Q: The target is a hemerythrin-like domain-containing protein, or possibly one domain of it.

Target sequence: MTSRRPATRGRVTLQPSETDPDNAMTALTWNESLALNNAQMDRTHEEFVDLLAACATALPGPDADLLQAFDLLTLHTVEHFAQEDRWMAATGFAPANCHAYQHQAVLAVMQECVKRAREGGDFEPLRLAVGELATWFPQHAQSMDAALAQHLESLQFDPATGQCARALPAEAQSGCGGSSCS

Starting minibinder sequence: MSDEFSKDAMKKFKEFVKEFKKALKEIRKDPKGDDKKDRKSIIAALVGVFRFLMDFDREFLEEFRRERRQ

The predicted pose of the binder on its target:
């Protein structure tokens, strides 16, 4: 019995290989390589990618539309990072400090870019940040967020209740100075 | 994640974030410079943040994978 995987017809749209027009700004789009198999995290990450793509789409248009899109992305990112930070704190994720500091740094950049555009009319940092975020996010998600997603899965963490079905490791529960190795 | 890697990484990261926030605060506090000079400073800080973060995430992923293989 040859069970054939139903071929998703992939994009048959003839994408001649040079649909990378001039190699500039290929907008980041949601795709399977970004999925971490955590439903709530994947939903939030897809929203982030969609909002970032909206910023990229707005780059050649009016400054006011770009600012609105970037401000929406920034507001989403506040809650996006806060959700992950709460999960790290609730589950004793060991690299939590580095991950949370990265969140602080990215938000500080985004908020400064919004402030300079809104208050001083200087959009150049904001325009640069759109491209930098598109480069940064896939690597961040596939490294630090992937490790977090694996950690949450190993504890059977339920984001709705904040409870883990498995006992936390002793070090995670006691914070620094718990028993080493067991 | 090895304990030594985590401690070194956290120290470097704390120092970087502290210096970045200090630079942003000083740029916003003293706007008397040329607007182009101020823009160059914030752009340099922005590029520096993302360059550091990307390097850090690459090193984190390499260490994470190494520990899983052991």
């Amino acid at each position: 019995m040859t069970s054939r995987r139903p071929a998703t017809r992939g994009r048959v749209t003839l994408q001649p290989s040079e649909t990378d027009p001039d190699n500039a700004m290929t907008a980041l789009t949601w795709n399977e390589s970004l999925a971490l198999n955590n439903a709530q995290m994947d939903r939030t990450h897809e929203e982030f990618v969609d909002l970032l793509a909206a910023c990229a789409t707005a780059l050649p248009g009016p400054d006011a539309d770009l600012l609105q899109a970037f401000d929406l992305l920034t507001l989403h990112t506040v809650e996006h990072f806060a959700q992950e930070d709460r999960w790290m704190a609730a589950t004793g994720f060991a690299p939590a400090n580095c991950h949370a500091y990265q969140h602080q740094a990215v938000l500080a950049v985004m908020q400064e870019c919004v402030k300079r555009a809104r208050e001083g009319g200087d959009f150049e940092p904001l325009r640069l940040a759109v491209g930098e975020l598109a480069t940064w996010f896939p690597q961040h998600a596939q490294s630090m967020d992937a490790a977090l997603a694996q950690h949450l899965e190993s504890l059977q963490f339920d984001p709705a209740t904040g409870q883990c079905a498995r006992a936390l490791p002793a070090e995670a529960q006691s914070g620094c100075g718990g028993s080493s190795c067991s | 994640m090895s304990d030594e890697f985590s401690k070194d990484a956290m120290k470097k990261f704390k120092e970087f974030v502290k210096e970045f926030k200090k630079a942003l605060k000083e740029i916003r506090k003293d706007p008397k410079g040329d607007d182009k000079k101020d823009r160059k400073s914030i752009i340099a800080a922005l590029v520096g943040v993302f360059r550091f973060l990307m390097d850090f995430d690459r090193e984190f992923l390499e260490e994470f994978r190494r520990e899983r293989r052991q």

A: Every structure and outcome here reflects a prediction model's view of the interface, and none is a laboratory measurement.

Q: With isoleucine in place of the binder's Asp38, is the variant predicted to bind more tightly than the starting design?

A: Yes, it is predicted to bind more tightly. On the binder's second helix, Asp38 only grazes the target's Arg116, whereas isoleucine packs against it. The arginine's long hydrocarbon stem may suit a nonpolar neighbour. This variant becomes the current lead.

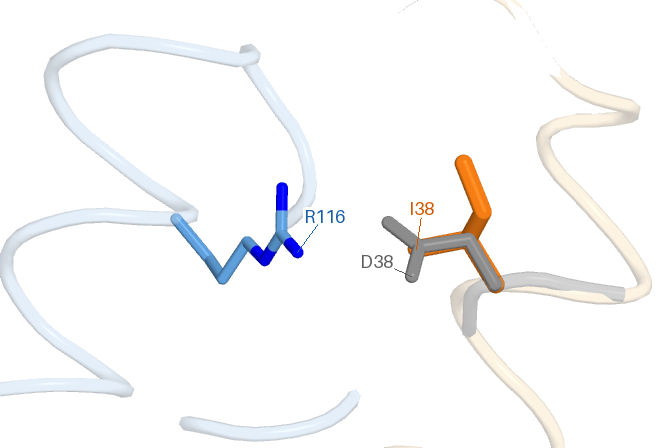
Isoleucine in place of Asp38 beside the target's Arg116, with the old side chain gray, the new one orange and target residues blue. Only one of the repeated predictions is pictured each time, with dashes for its possible hydrogen bonds; the description keeps to bonds found in a majority of the models.

Q: Is aspartate in place of Met10, with arginine in place of Val47, a predicted gain, loss or neutral change?

A: A predicted gain. On the first helix, aspartate gives up methionine's packing against the target's Ala96, Asn97, Cys98 and Tyr101. On the second, arginine settles against the target's Leu128, which valine only brushes. The backbone of the binder's Ile27 and Asp30 also gains hydrogen bonds to the target's Arg116. Neither mutation can be credited alone, and both join the current lead.

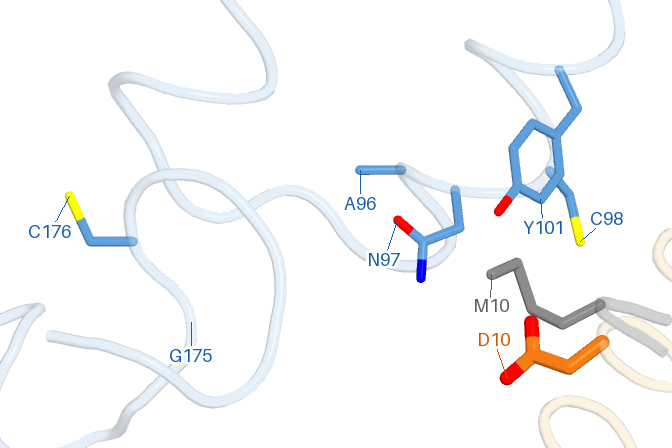
Aspartate in place of Met10, with the target's Ala96, Asn97, Cys98 and Tyr101.

Q: Does asparagine in place of Arg51 leave less predicted affinity than the current lead has?

A: Yes, it is predicted to retain less. Neither residue makes steady contact from this second-helix position, so the cause is unclear. An indirect effect is possible, since the binder's Val17, Phe20 and Ile27 lose contacts. Arg51 stays.

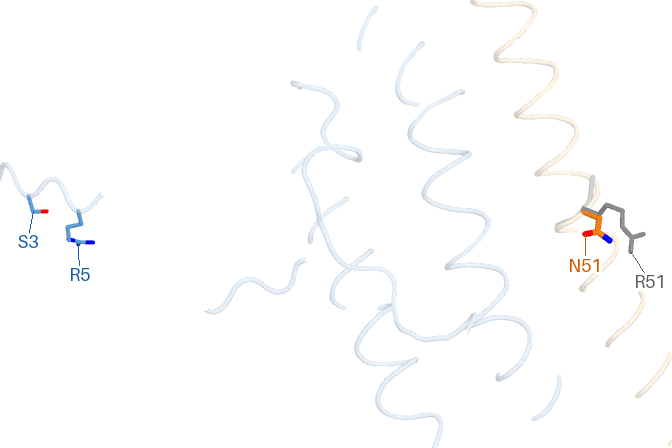
Asparagine in place of Arg51, with the target's Ser3 and Arg5.

Q: Would predicted binding be better or worse with glutamate in place of Phe13?

A: Worse, apparently. From the first helix, Phe13 packs against the target's Cys98, Tyr101 and Gln102. Glutamate still meets the first two and hydrogen-bonds to Gln102, but that probably cannot repay the cost of putting a charge where an aromatic ring fits. Phe13 stays.

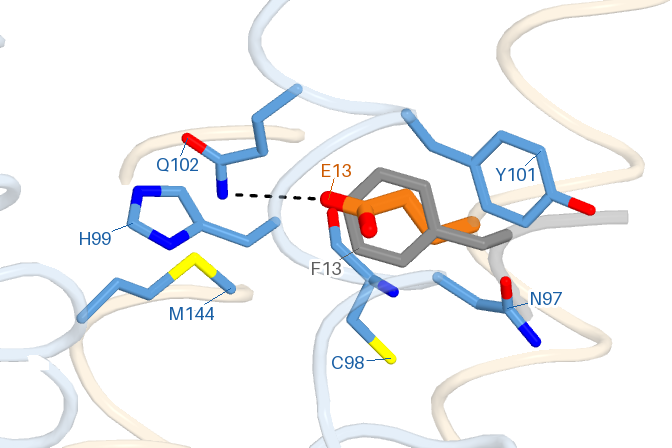
Glutamate in place of Phe13, near the target's Cys98, Tyr101 and Gln102.

Q: If phenylalanine in place of Val49 and methionine in place of Phe64 were the only differences, would predicted binding remain the same?

A: No, it would decrease in the model. Both lie on the second helix. Phe49 extends valine's contact with the target's Val109 to Ala105 and Val106, while Met64 scarcely reaches the target's Ala147, where phenylalanine packs. The binder's Phe13, Val17 and Phe20 also lose contacts, so the new ring may crowd the first helix, though either mutation could be responsible. Neither is kept.

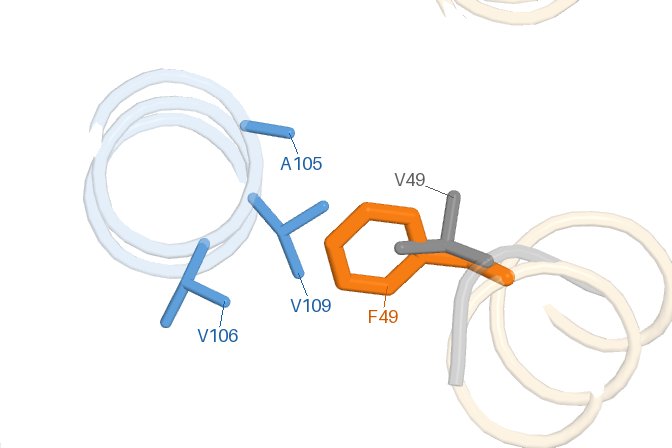
Phenylalanine in place of Val49, with the target's Ala105, Val106 and Val109.

Q: Any predicted benefit from leucine in place of Ala9 and valine in place of Asp57?

A: None. The pair is a large predicted liability. Position 9, on the first helix, only skims the target's Cys98 either way. On the second helix, Asp57 hydrogen-bonds to the target's Gln102 and His140, while valine merely packs against Gln139. Losing that polar pairing is the likelier cause, though the mutations are not separated. Both are dropped.

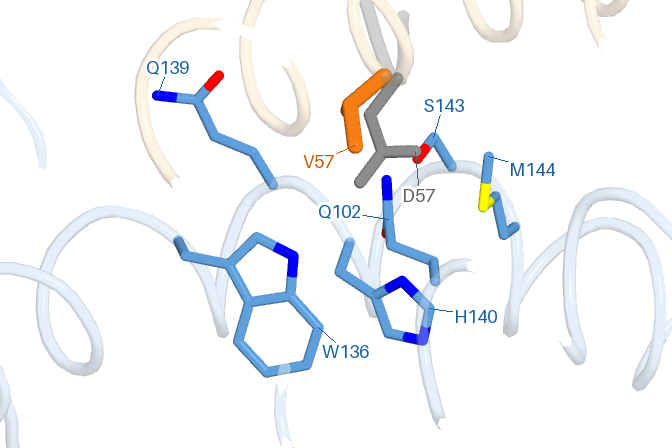
Valine in place of Asp57, near the target's Gln102, Gln139 and His140.

Q: Is the variant with valine in place of Ile43 expected to bind more tightly than the current lead?

A: No, predicted binding is essentially unchanged. Ile43, on the second helix, lies against the target's Glu124, Pro125 and Leu128. The shorter valine keeps only Glu124, suggesting that the extra reach is dispensable. The current lead keeps isoleucine.

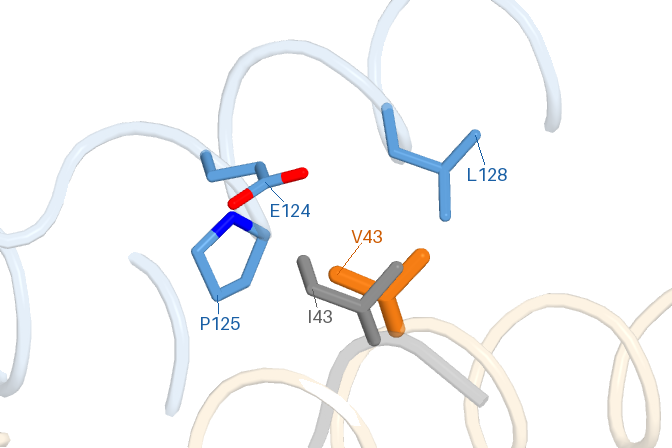
Valine in place of Ile43, with the target's Glu124, Pro125 and Leu128.

Q: How does the prediction label tyrosine in place of Phe5, with tryptophan in place of Ala23: gain, loss or neutral?

A: A predicted gain. Neither first-helix position touches the target steadily before or after, so direct contacts do not explain it. Elsewhere, the binder's Ile27 gains packing against the target's Glu112, while its Val49 and Leu53 lose some. The mutations may alter how the helices sit together. Both enter the current lead.

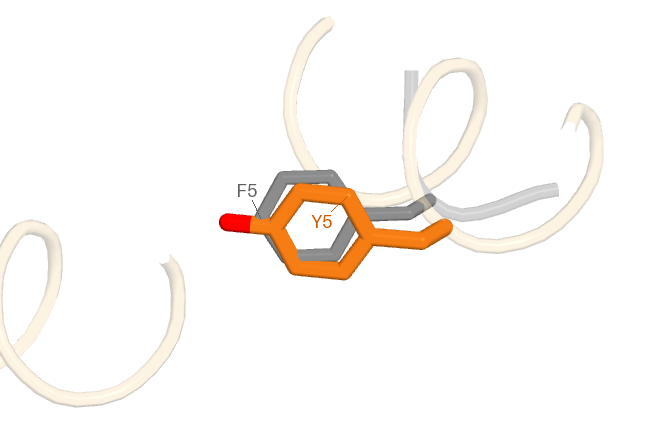
Tyrosine in place of Phe5, with no target residue close enough to be drawn.

Q: With glutamate in place of Ile42 and arginine in place of Met54, does the binder retain less predicted affinity?

A: Yes, it retains less in the prediction. On the second helix, Ile42 packs against the target's Arg116 and Pro125. Glutamate trades that for a salt bridge to Arg116, close to the target's negative Asp122. Further along, Arg54 keeps methionine's packing on the target's Thr135 and Trp136 and adds a salt bridge to Glu132. The new charge pairs apparently fail to offset lost nonpolar packing. Neither mutation is kept.

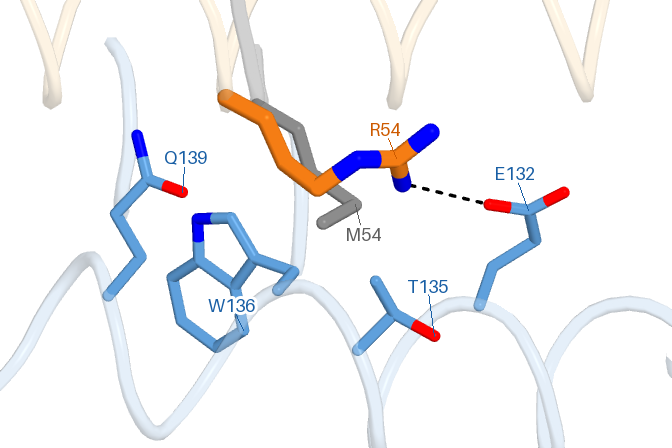
Arginine in place of Met54, with the target's Glu132, Thr135, Trp136 and Gln139.

Q: Would the binder be expected to bind better or worse with leucine in place of Met1 and glutamate in place of Ile42?

A: Far worse, in the prediction. Leu1, at the binder's tip, reaches the target's Pro95, where methionine has no steady contact. Glu42 again exchanges packing on the target's Arg116 and Pro125 for a salt bridge. Its recurrence makes it the stronger suspect, and the current lead stands.

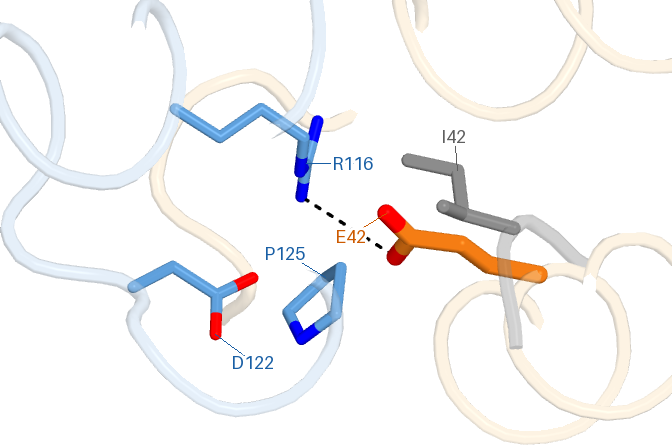
Glutamate in place of Ile42, with the target's Arg116, Asp122 and Pro125.

Q: With leucine in place of Ile27 and glutamate in place of Ile42 as the only changes, would predicted binding hold steady?

A: No, it would fall sharply in the model. Near the end of the first helix, leucine preserves isoleucine's packing on the target's Glu112 and its backbone hydrogen bond to Arg116. Glu42 forms its salt bridge, but both it and the binder's Ile43 lose the target's Pro125. That points to a need for nonpolar cover over the proline. Both mutations are discarded.

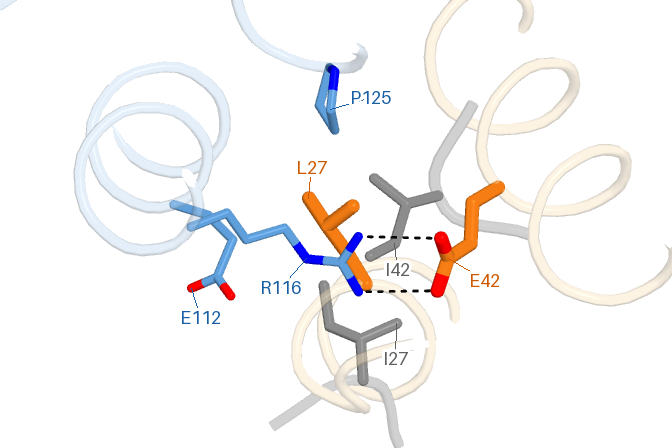
Leucine in place of Ile27 and glutamate in place of Ile42, with the target's Glu112, Arg116 and Pro125.

Q: Any expected benefit from asparagine in place of Val17 and asparagine in place of Asp57?

A: No predicted benefit, and no harm. On the first helix, Asn17 rests against the target's Tyr101 as valine does. Asn57 loses the hydrogen bond to the target's His140 but keeps the one to Gln102. Given the earlier valine variant, hydrogen bonding may matter more at position 57 than charge. The current lead is unchanged.

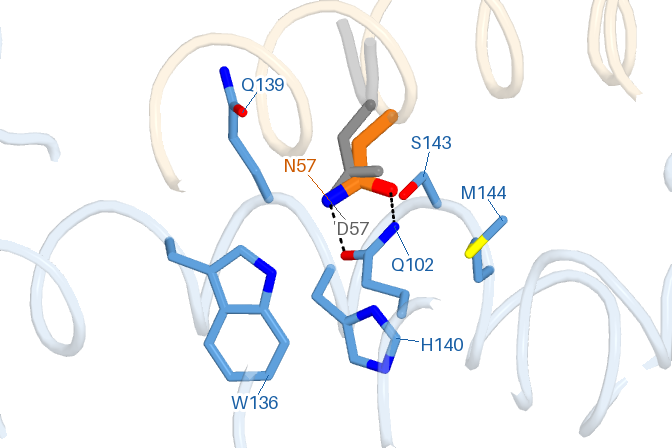
Asparagine in place of Asp57, near the target's Gln102, Gln139 and His140.

Q: Does the model expect tighter binding with glutamate in place of Phe13 and asparagine in place of Asp57?

A: No, predicted binding is weaker. Glu13 keeps the target's Tyr101 but loses Cys98 and Gln102, while Asn57 again hydrogen-bonds to Gln102. Since the asparagine is tolerated in the previous variant and the glutamate is unfavorable alone, the missing ring is the probable cause. Neither is carried forward.

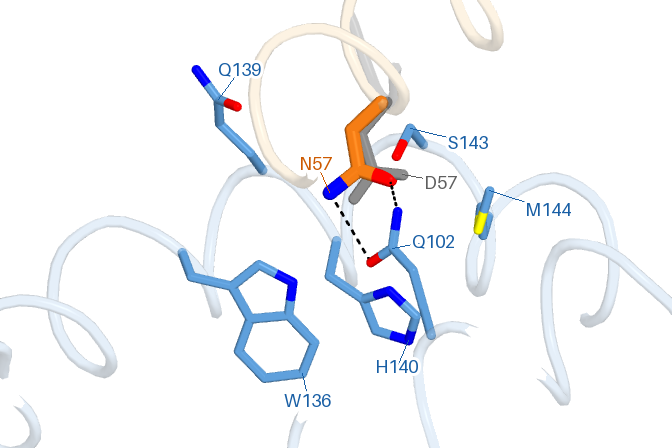
Asparagine in place of Asp57, with target residues including Gln102, His140 and Met144.

Q: Gain, loss or neutral in the prediction for glutamate in place of Phe13 together with glutamate in place of Ile42?

A: A large predicted loss. The binder shifts on the target. Glu13 holds only the target's Tyr101, Glu42 pairs with Arg116 close to the like-charged Asp122, and the binder's Val17, Phe20 and Ile43 lose packing. Removing a nonpolar anchor from each helix plausibly loosens the whole arrangement. The current lead stays.

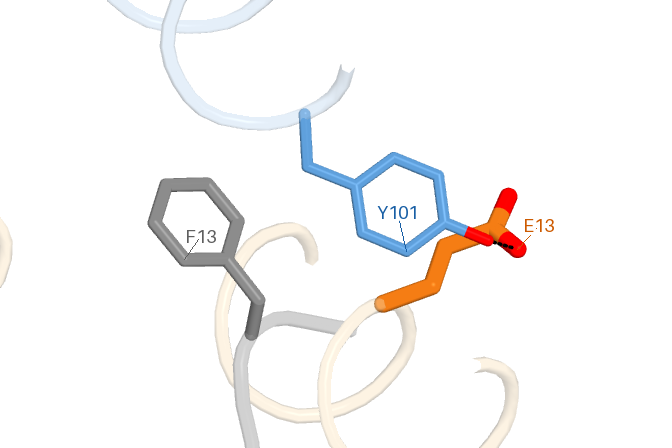
Glutamate in place of Phe13 beside the target's Tyr101, with the old binder laid onto the new pose.

Q: Is less affinity predicted with serine in place of Ala9 and serine in place of Ile27?

A: Yes, far less is predicted. Ser9 makes only a glancing new contact with the target's Cys98. Ser27 hydrogen-bonds to the target's Arg116 but lacks isoleucine's packing on Glu112, and the binder's Phe16 and Phe20 lose contacts too. Lost bulk at position 27 may unseat the first helix, although a contribution from position 9 cannot be excluded. Neither serine is kept.

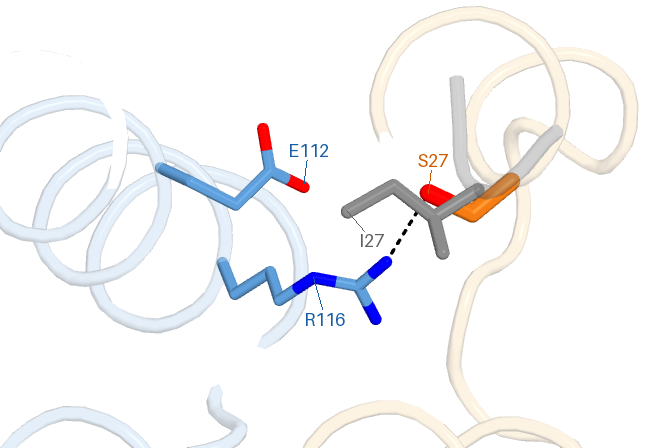
Serine in place of Ile27, with the target's Glu112 and Arg116.

Q: Would predicted binding be better or worse with isoleucine in place of Leu46 and tyrosine in place of Leu61?

A: Neither, it should be similar. On the second helix, position 46 still packs against the target's Val109, Pro125 and Leu128, and position 61 against Ser143. Both replacements seem to supply equivalent surface, so the current lead stays.

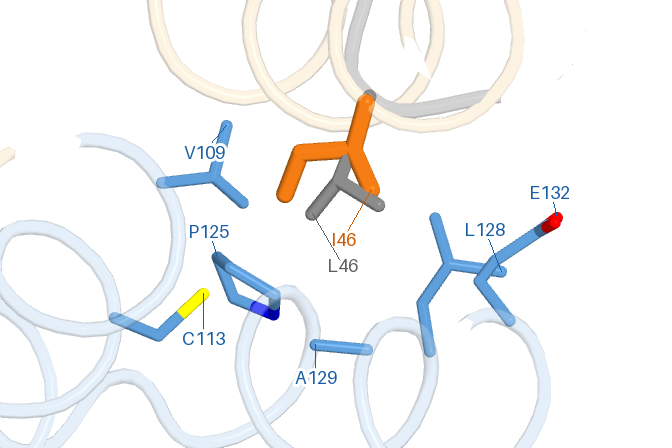
Isoleucine in place of Leu46, near the target's Val109, Pro125 and Leu128.

Q: If glutamate in place of Phe13 were the only difference from the current lead, which now carries Tyr5 and Trp23, would predicted binding remain the same?

A: No, it is predicted to decrease. Glutamate keeps the target's Cys98 but loses Tyr101 and Gln102. Its contacts vary between variants, suggesting that it finds no good substitute for the ring's fit. Phe13 remains.

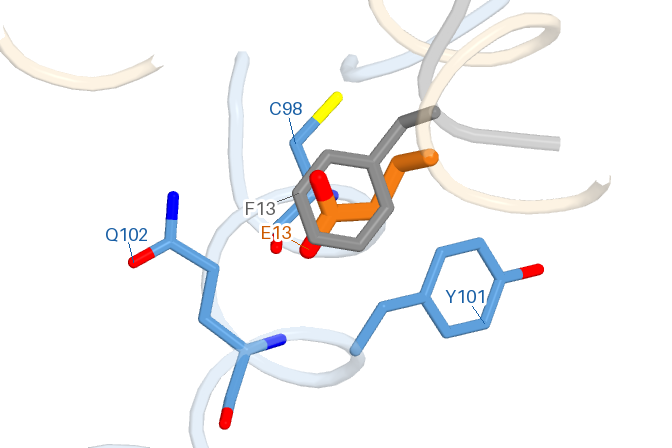
Glutamate in place of Phe13, with the target's Cys98, Tyr101 and Gln102.

Q: Any predicted benefit from histidine in place of Met54 and tyrosine in place of Phe64?

A: No benefit and no harm in the prediction. His54 packs on the target's Thr135 and Gln139 but loses Trp136 and the backbone hydrogen bond to Gln139. Tyr64 retains packing on the target's Ala147 and Gln150 and adds a hydrogen bond to the latter. The effects may be small or may cancel. Neither is adopted.

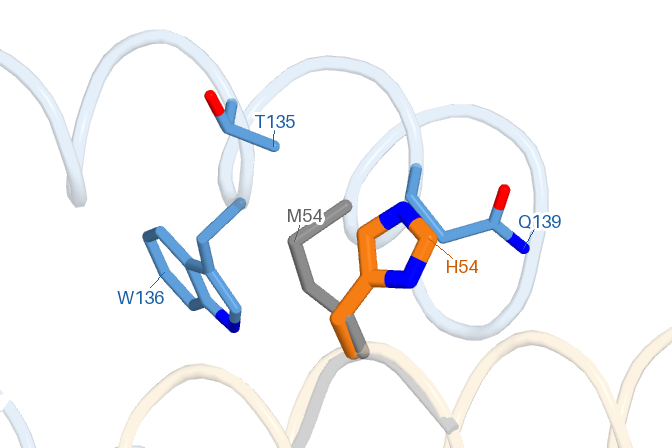
Histidine in place of Met54, with the target's Thr135, Trp136 and Gln139.

Q: Which design comes out best overall?

A: The current lead, carrying Tyr5, Asp10, Trp23, Ile38 and Arg47. It is predicted to bind far better than the start, with a confidently modelled interface.

Final sequence: MSDEYSKDADKKFKEFVKEFKKWLKEIRKDPKGDDKKIRKSIIAALRGVFRFLMDFDREFLEEFRRERRQ

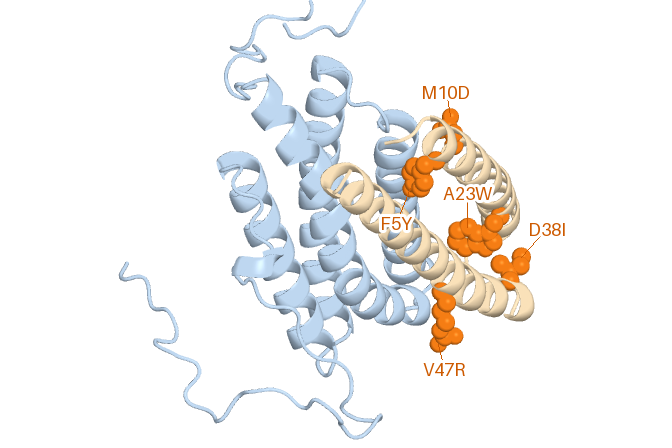
The whole final complex, with the target pale blue, the binder pale orange and side chains that differ from the start as orange spheres.

Q: What does this target want from a binder?

A: The predictions favor broad nonpolar packing from both helices. On the first, they favor aromatic Phe13 against the target's Cys98, Tyr101 and Gln102, Phe20 against Ala105, Ala108 and Val109, and probably a bulky nonpolar residue at 27 beside Glu112.

On the second, they favor Ile42 against the target's Arg116 and Pro125, with an aliphatic residue at 46 covering Val109 and Leu128. The binder's Phe50, Phe56 and Phe60 extend the packing across the target's Trp136 and Met144, though no variant probes them. Position 57 seems to need aspartate or asparagine to hydrogen-bond with the target's Gln102, and position 64 appears to suit an aromatic ring. Isoleucine at 38 and arginine at 51 are also favored, although neither steadily touches the target in the final model.

The predictions disfavor glutamate at 13 and, judging from paired mutations, glutamate at 42, serine at 27 and valine at 57. At these positions, a new salt bridge or hydrogen bond does not appear to make up for lost packing, nor packing for a lost hydrogen bond.